Scientist: The target is a membrane protein, possibly just one domain of it, and the binder is an 86-residue minibinder.

Target sequence: MPGELTFSSSSLDVKSNFYEVLDSVSKVLKEYDKTDIFISGHTDNTGKDSYNMILSQDRAESVAKYLKSRGVQEDRIKSEGLGSQYPISSNSTSKGREDNRRVEIEIVAQKG

Starting binder sequence: MPRFRRRIVFREYFSDEFSELFKKLSSEVSKLIYRRAKRGGRSASKAERLLEKIRFRRFRYREDGEEQDVLTITFRLDEELEEEED

Backbone model:
């Protein structure tokens, strides 16, 4: 299988916006350092479940590694791929599948 | 800690610190997105389309008998920017 992912002609801009957003998020998370961070990767329901689990895990881990590289403490961060198990919109529509292809960053106050 | 099976309690009151965290995150991300869109010579409507890919939510849930304030940032992984230039 070719390892290429088909991105738009603006895929560099998309990645750049994503990382710039994560830079801003990391700055705030360093300021609010009494928080735990849970990162979950998600897919729509197309393709094999086993592939979607791997893809979602890779996405969650990439976000986690980036936040760590920006100085967010490693012990605050956990990541997990959840595949297509938890849709937030209908997988029957293109818009719903787009909503399901996501990474979620959950920020919670640390318990005392 | 899979929160996806948790019962979400509608927001009643967040601590002042967590409310400030939410405000800071949403403000910084919004400012960045608007600066990015303007740097590209795009209208405010383009900035709004970029903001649609990032969503902030606040809620409170129960876990282990305790209520916790939660902020969630959702990034849609849209791989098809050509749709934005139709």
């Amino acid at each position: 299988m070719p390892g290429e992912l088909t991105f738009s002609s603006s895929s560099l801009d998309v990645k750049s916006n994503f990382y710039e957003v994560l830079d801003s998020v990391s700055k705030v998370l360093k300021e609010y350092d009494k928080t735990d961070i849970f990162i979950s990767g998600h897919t729509d329901n197309t393709g094999k479940d086993s592939y979607n689990m791997i893809l979602s895990q890779d996405r969650a881990e990439s976000v986690a590694k980036y936040l760590k590289s920006r100085g967010v403490q490693e012990d605050r961060i956990k990541s997990e791929g959840l595949g297509s198990q938890y849709p937030i919109s209908s997988n029957s529509t293109s818009k719903g599948r787009e909503d399901n292809r996501r990474v979620e960053i959950e920020i919670v106050a640390q318990k005392g | 800690m899979p929160r996806f099976r948790r019962r979400i309690v509608f927001r009643e009151y967040f601590s002042d610190e967590f409310s400030e965290l939410f405000k800071k995150l949403s403000s910084e991300v919004s400012k960045l997105i608007y600066r990015r869109a303007k740097r590209g010579g795009r209208s405010a409507s383009k900035a709004e389309r970029l903001l649609e890919k990032i969503r902030f939510r606040r809620f409170r849930y129960r876990e282990d008998g305790e209520e916790q304030d939660v902020l969630t940032i959702t990034f849609r992984l849209d791989e098809e920017l050509e749709e934005e230039e139709d």

What does the site look like?

Colleague: It centres on a target helix, roughly S16 to E31, and an exposed target strand, R102 to A109. The binder lays its second helix against the former and pairs its second strand with the latter. Every structure and outcome here is computed, and none comes from an experiment.

Scientist: The starting design is our first incumbent, the one to beat. Take the binder mutations L25E and E80V. L25, in the second helix, rests on target V25 and V28, while E80, in the fourth, has no lasting contact.

Colleague: Predicted affinity is far lower, and no reliable pose emerges. A charged glutamate against two valines is the likely problem, though E80V cannot be cleared.

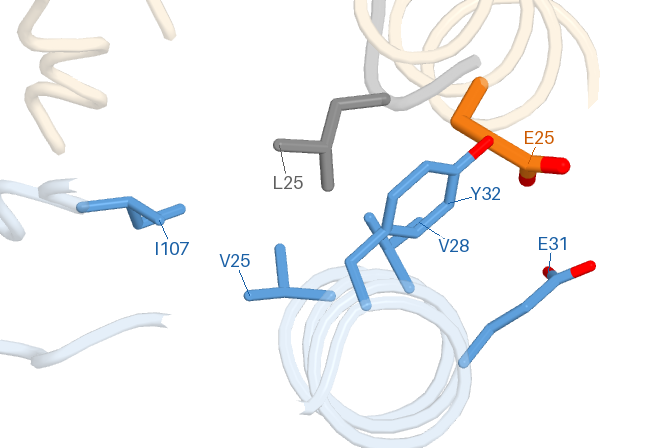
L25E near target V25, V28 and I107, with the old side chain gray, the new one orange and target residues blue. Each close-up shows one of several predicted models, with close polar atoms joined by dashes; some don't hold up in repeat predictions, and the text doesn't count them.

Scientist: What about F18E, R36A and L77P? In the second helix, binder F18 touches target I107 and V108, and R36 bonds to target S16, N17 and E20. L77, in the loop after the second strand, lies against target R59 and R101 to V103, with a backbone hydrogen bond to R101.

Colleague: This design ranks far lower, again without a dependable pose. Any of them could be responsible: glutamate puts charge on a nonpolar surface, alanine removes polar bonds, and proline has no backbone NH to donate.

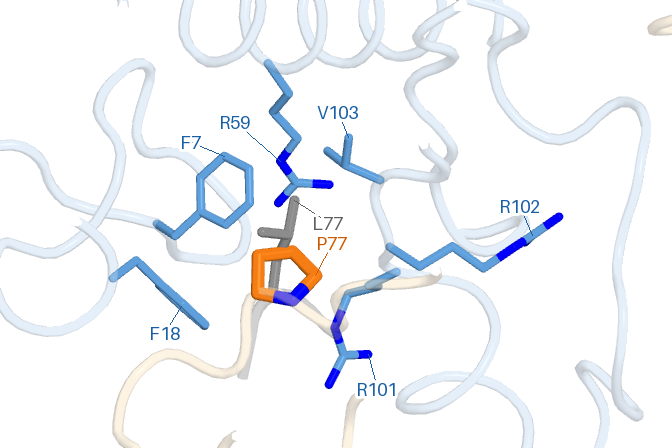
L77P beside target R59, R101, R102 and V103.

Scientist: And T72G, F75L and E79L? On the second strand, T72 touches target E104, and F75 sits among target F18, V21, L22 and I105. E79 only grazes target F7.

Colleague: The prediction is essentially unchanged, so the incumbent stays. L75 keeps the backbone bond to target V103 but loses the ring's packing, while G72 and L79 make only glancing contact. The large ring may be dispensable, although a new salt bridge from binder E28 to target K27 could be compensating.

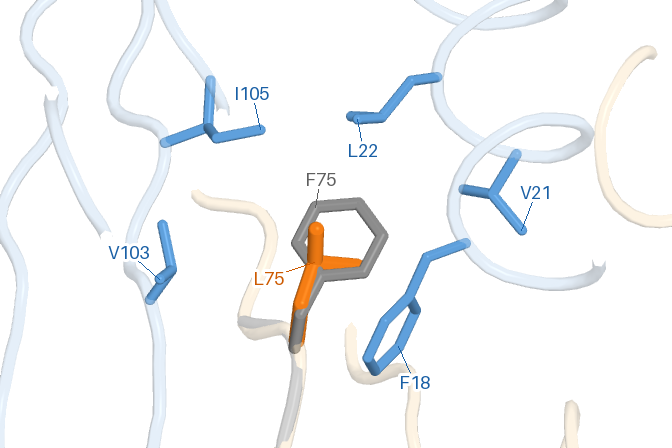
F75L among target F18, V21, L22, V103 and I105.

Scientist: Next are R76Q and L81A. R76 ends the second strand and forms a salt bridge with target D99, close to the positive target K95. L81 has no regular partner.

Colleague: It ranks about level and is not adopted. Q76 leans on target E98, and A81 stays unengaged. Losing an attraction and a repulsion together may roughly cancel out.

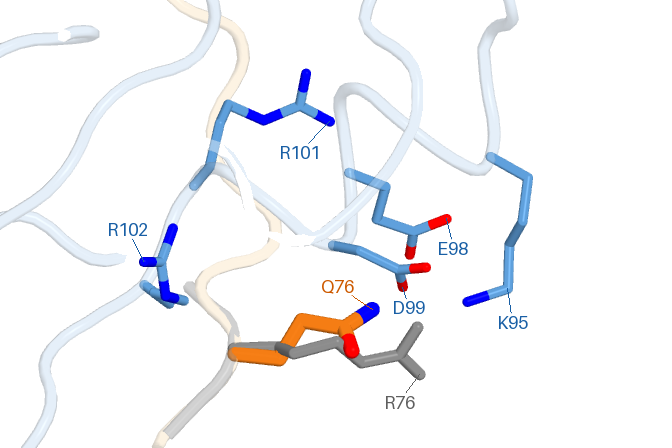
R76Q near target K95, E98 and D99.

Scientist: How do R39A and I73Q fare? R39, in the second helix, pairs with target E20. I73 touches target V25 and makes a backbone bond with target I105.

Colleague: The predicted effect is strongly negative, with no trustworthy pose. I suspect the polar glutamine suits the hydrophobic space between the target's helix and strand poorly, but the lost salt bridge may also count.

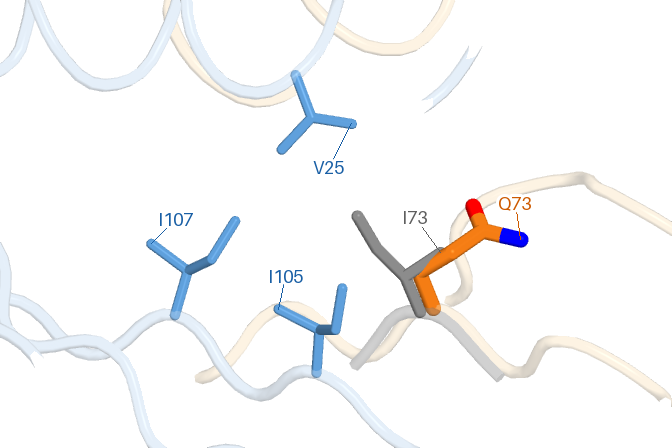
I73Q beside target V25, I105 and I107.

Scientist: Suppose we combine L21F, L77P and E79L. L21, in the second helix, touches target Y32. L77 has its backbone bond to target R101 and the surrounding packing, and E79 skims target F7.

Colleague: That comes out behind in the prediction. F21 reaches further, adding target V28, L29 and I107, and L79 has no stable contact. P77 still touches target R101 but loses the hydrogen bond and its other neighbours, which plausibly outweighs anything F21 adds.

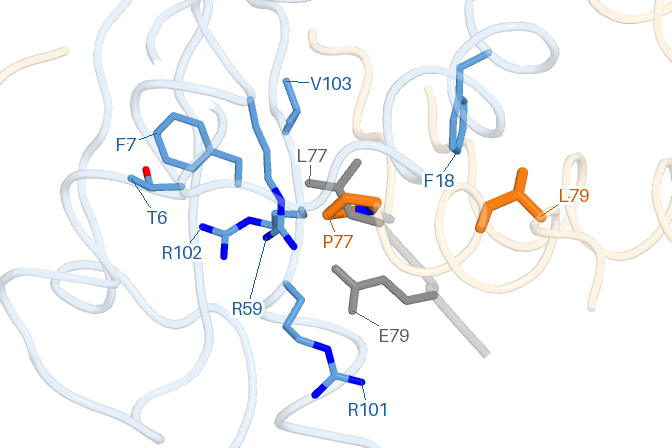
L77P and E79L near target F7, R59, R101 and V103.

Scientist: What of L32R with E80F? L32, in the second helix, lies on target E20 and V21, and E80 has no settled contact.

Colleague: Predicted affinity is higher, and this design becomes the incumbent. R32 lies along target E20 and hydrogen-bonds to its backbone. A long, positive side chain seems suited to this acidic stretch of helix. F80 makes no consistent contact in this model, but the two mutations cannot be separated.

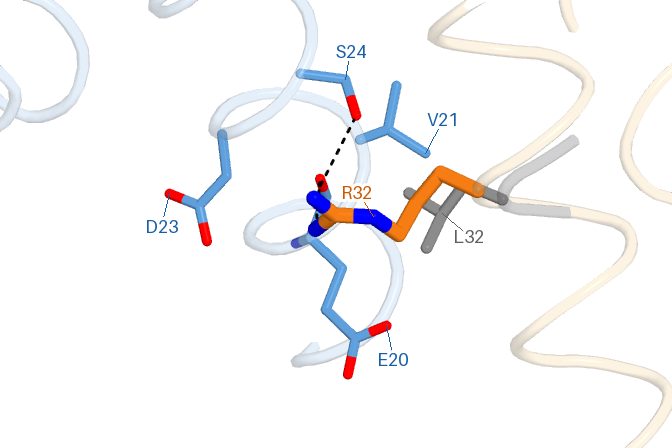
L32R next to target E20, V21, D23 and S24.

Scientist: From there, consider T72S and F75V. T72 now just brushes target E104 to E106, and F75 still sits among target F18, V21, L22 and I105.

Colleague: The pair is expected to enhance affinity, so both are carried forward. S72 touches the target lightly, and V75 keeps target F18 and the backbone bond to V103. Valine favors strands, and its smaller size may let the partners settle differently: binder P2 now reaches target Y86. The local contacts alone do not explain the gain.

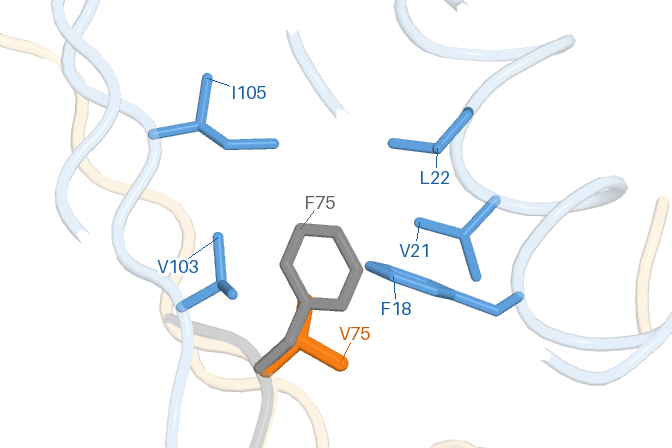
F75V among target F18, V21, L22, V103 and I105.

Scientist: And S72Y with V75A, at the same positions? S72 grazes target I105 and E106, and V75 touches target F18.

Colleague: This one ranks lower. Y72 rests on target E106, and A75 retains both target F18 and the backbone bond. Elsewhere, binder L77 loses target F18, and binder F80 loses a contact it had acquired with target V21. Alanine may be too small to support this cluster, or tyrosine may shift the strand.

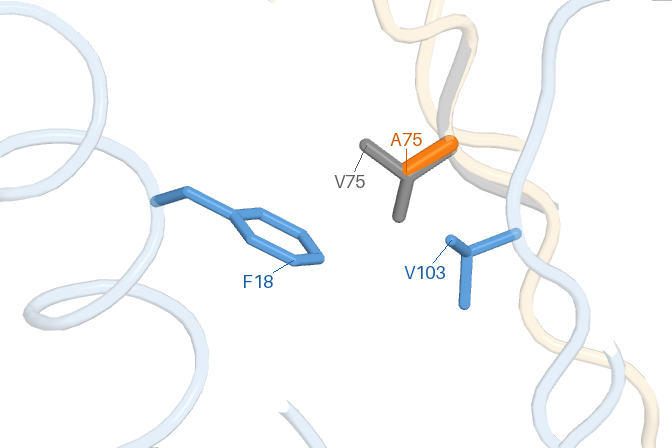
V75A beside target F18 and V103.

Scientist: Then F4I and V75Y? F4, in the first helix, lies on target F38, E106 and V108. V75 has target F18 and its bond to V103.

Colleague: The predicted effect is negative. I4 only skims target S40 and L82, while Y75 keeps the valine's contacts. Tyrosine may be awkwardly bulky and polar here, though the lost packing at position 4 could contribute.

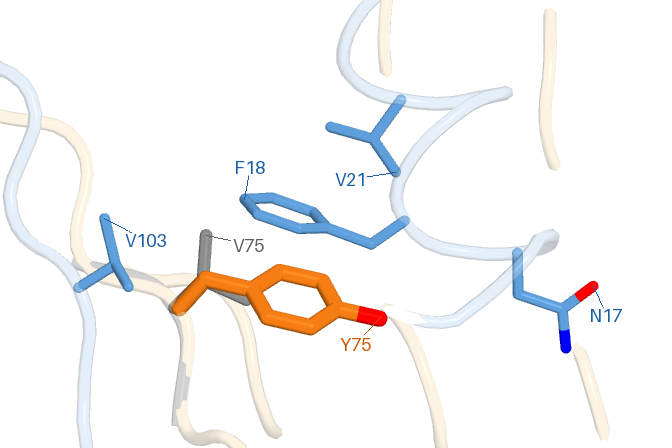
V75Y near target N17, F18, V21 and V103.

Scientist: Now K24R, I73L and E82R. K24, in the second helix, touches target V28 and forms a salt bridge with target E31. I73 now holds just its backbone bond to target I105, and E82 brushes target K15.

Colleague: The design comes out ahead in the prediction and takes over as incumbent. R24 keeps the salt bridge and adds target Y32, despite nearing the positive target K27. L73 adds side-chain contact with target I105, and R82 has no fixed partner. Binder F18 also gains target I107 and A109. Fuller packing is a reasonable explanation, with the credit undivided.

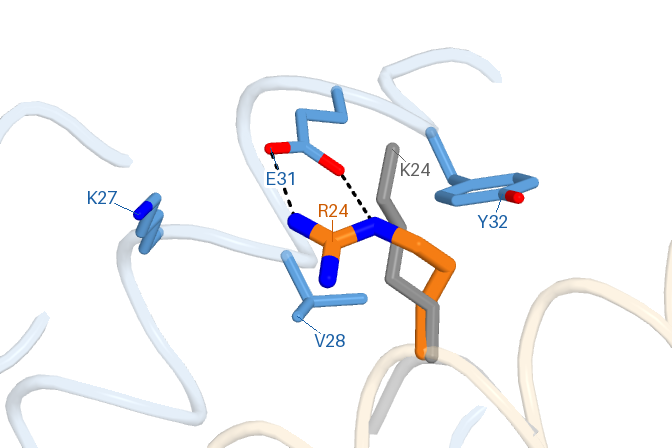
K24R beside target K27, V28, E31 and Y32.

Scientist: What happens with I33V, V75L and L77P? I33, in the second helix, touches target N17. V75 and L77 both touch target F18, and L77 also has target R59 and R101 to V103.

Colleague: They are expected to reduce affinity. V33 only grazes target V21, and L75 adds packing there, but P77 keeps just target F18. Every design with this proline has fallen behind, which points to the lost backbone bond and packing, although it never appears alone.

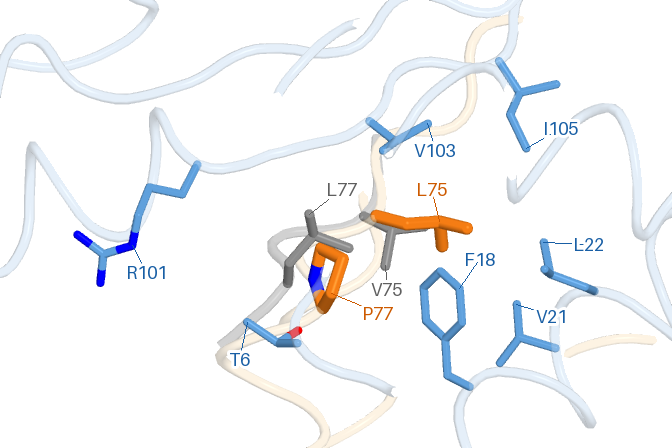
L77P and V75L near target F18, V21, R101 and V103.

Scientist: How about E28R and D78E? E28, in the second helix, touches target S24 and pairs with target K27. D78, in the fourth, pairs with target R101 and lies near target E98.

Colleague: Predicted affinity is lower. E78 preserves its salt bridge, whereas R28 puts a positive charge beside target K27. That swap of attraction for repulsion is the likelier cause.

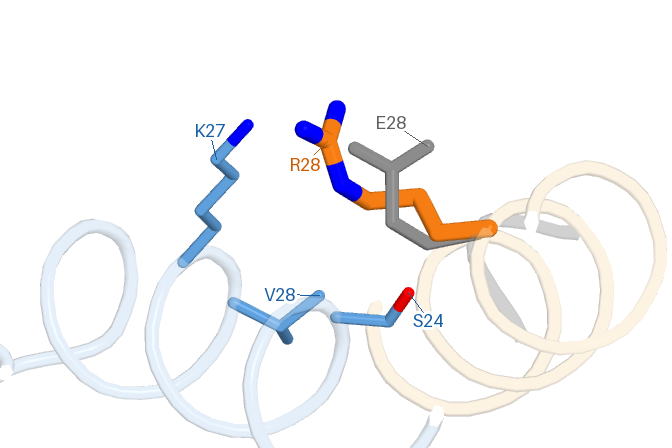
E28R beside target S24, K27 and V28.

Scientist: Take R32N, R76Q and E83Q. R32 now spans target E20, D23 and S24, with a salt bridge to E20. R76 pairs with target D99, and E83, in the tail, skims target K15.

Colleague: There is no clear predicted change, and the incumbent holds. N32 keeps a hydrogen bond to target S24, Q76 makes one to target D99, and Q83 touches target V14. Binder R36 replaces R39 in pairing with target E20. Neutral polar groups seem able to stand in for these arginines.

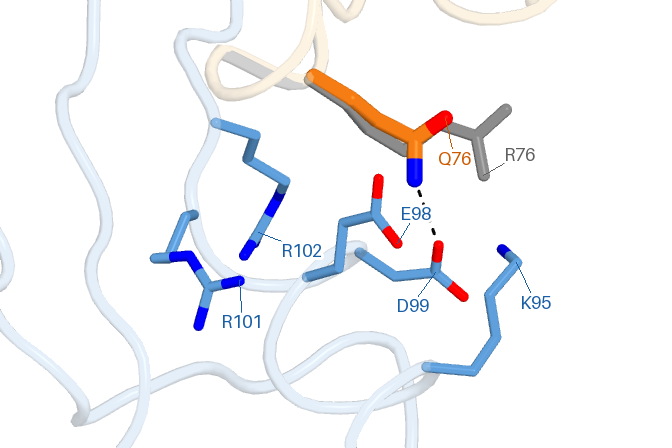
R76Q near target K95, D99 and R101.

Scientist: And P2A, F4P and E83R, near the chain ends? P2 brushes target E80 and L82, F4 lies on target F38 and V108, and E83 grazes target K15.

Colleague: It ranks about the same, so nothing is carried forward. A2 and P4 have no steady partners, and R83 approaches the like charge of target R101. The packing of F4 appears dispensable, which shifts suspicion for the earlier F4I and V75Y loss toward the tyrosine.

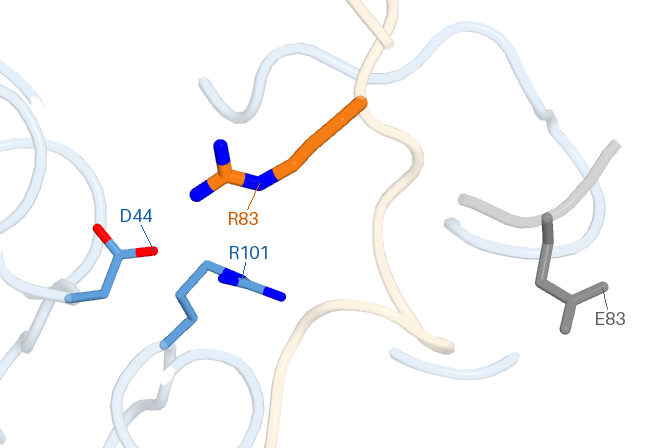
E83R near target D44 and R101, with the old binder superimposed on the new pose.

Scientist: What about T74S and L81E? T74, on the second strand, rests on target R102 and E104, and L81 now touches target L12.

Colleague: The design falls behind in the prediction. S74 makes only faint contact, and E81 trades target L12 for a salt bridge with target R101. The new charge pair apparently fails to repay the lost packing, and serine also favors strands less than threonine does.

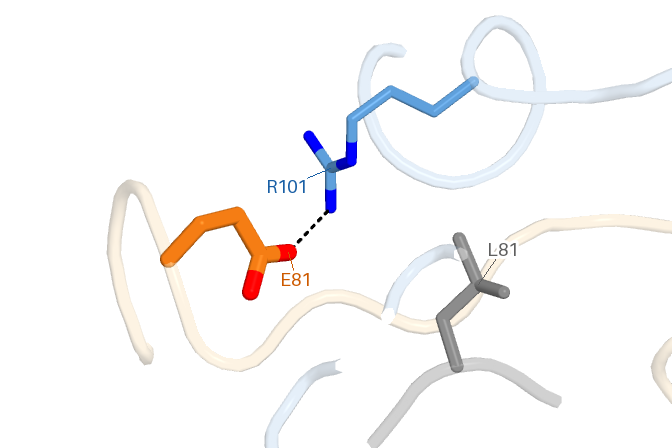
L81E beside target R101, with the old binder superimposed on the new pose.

Scientist: And F18M with V29H? Binder F18 covers target T35 and I107 to A109, and V29, further along the same helix, touches target S24.

Colleague: Predicted affinity is much lower, and no convincing pose is found. Flexible methionine may not replace the flat ring, or the larger, polar histidine may disrupt the fit between the helices.

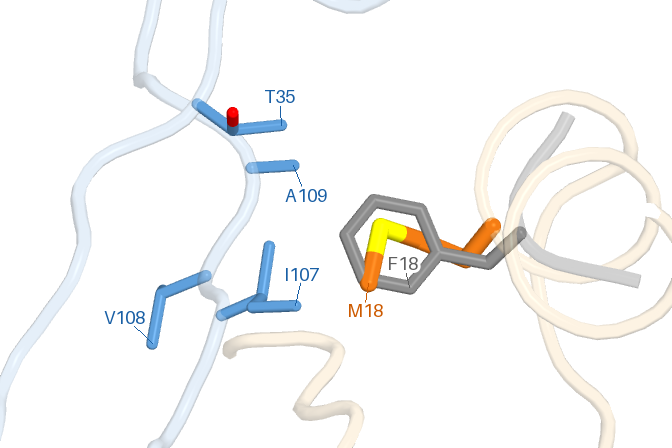
F18M near target T35, I107, V108 and A109.

Scientist: Which design is best overall?

Colleague: The one carrying K24R, L32R, T72S, I73L, F75V, E80F and E82R. It ranks far higher than the start and its interface is confidently predicted, though real binding is unknown.

Final binder sequence: MPRFRRRIVFREYFSDEFSELFKRLSSEVSKRIYRRAKRGGRSASKAERLLEKIRFRRFRYREDGEEQDVLSLTVRLDEFLREEED

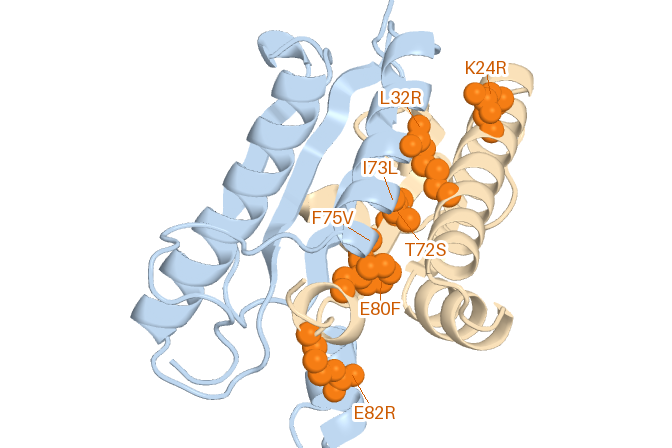
The final complex, with the target pale blue, the binder pale orange and the side chains that differ from the start as orange spheres.

Scientist: So what does this target want from a binder?

Colleague: The predictions favor backbone pairing from binder positions 71, 73, 75 and 77 to target I107, I105, V103 and R101. Along that stretch they favor leucine at 73 and 77, threonine at 74, a compact valine at 75 and a small residue at 72. On the binder's second helix, they favor an aromatic ring at 18 and aliphatic side chains at 25 and 29. Around these they favor arginine at 24 facing target E31, glutamate at 28 facing target K27, and a hydrogen-bonding residue at 32. Binder F80 and L81 add nonpolar contact in the final model, while positions 2, 4, 76 and 83 look tolerant.

Since the mutations all came in groups, each assignment is an inference. The predictions argue against proline at 77, positive charge at 28, alanine or tyrosine at 75, and charged or polar side chains at the hydrophobic positions 18, 25, 29 and 73.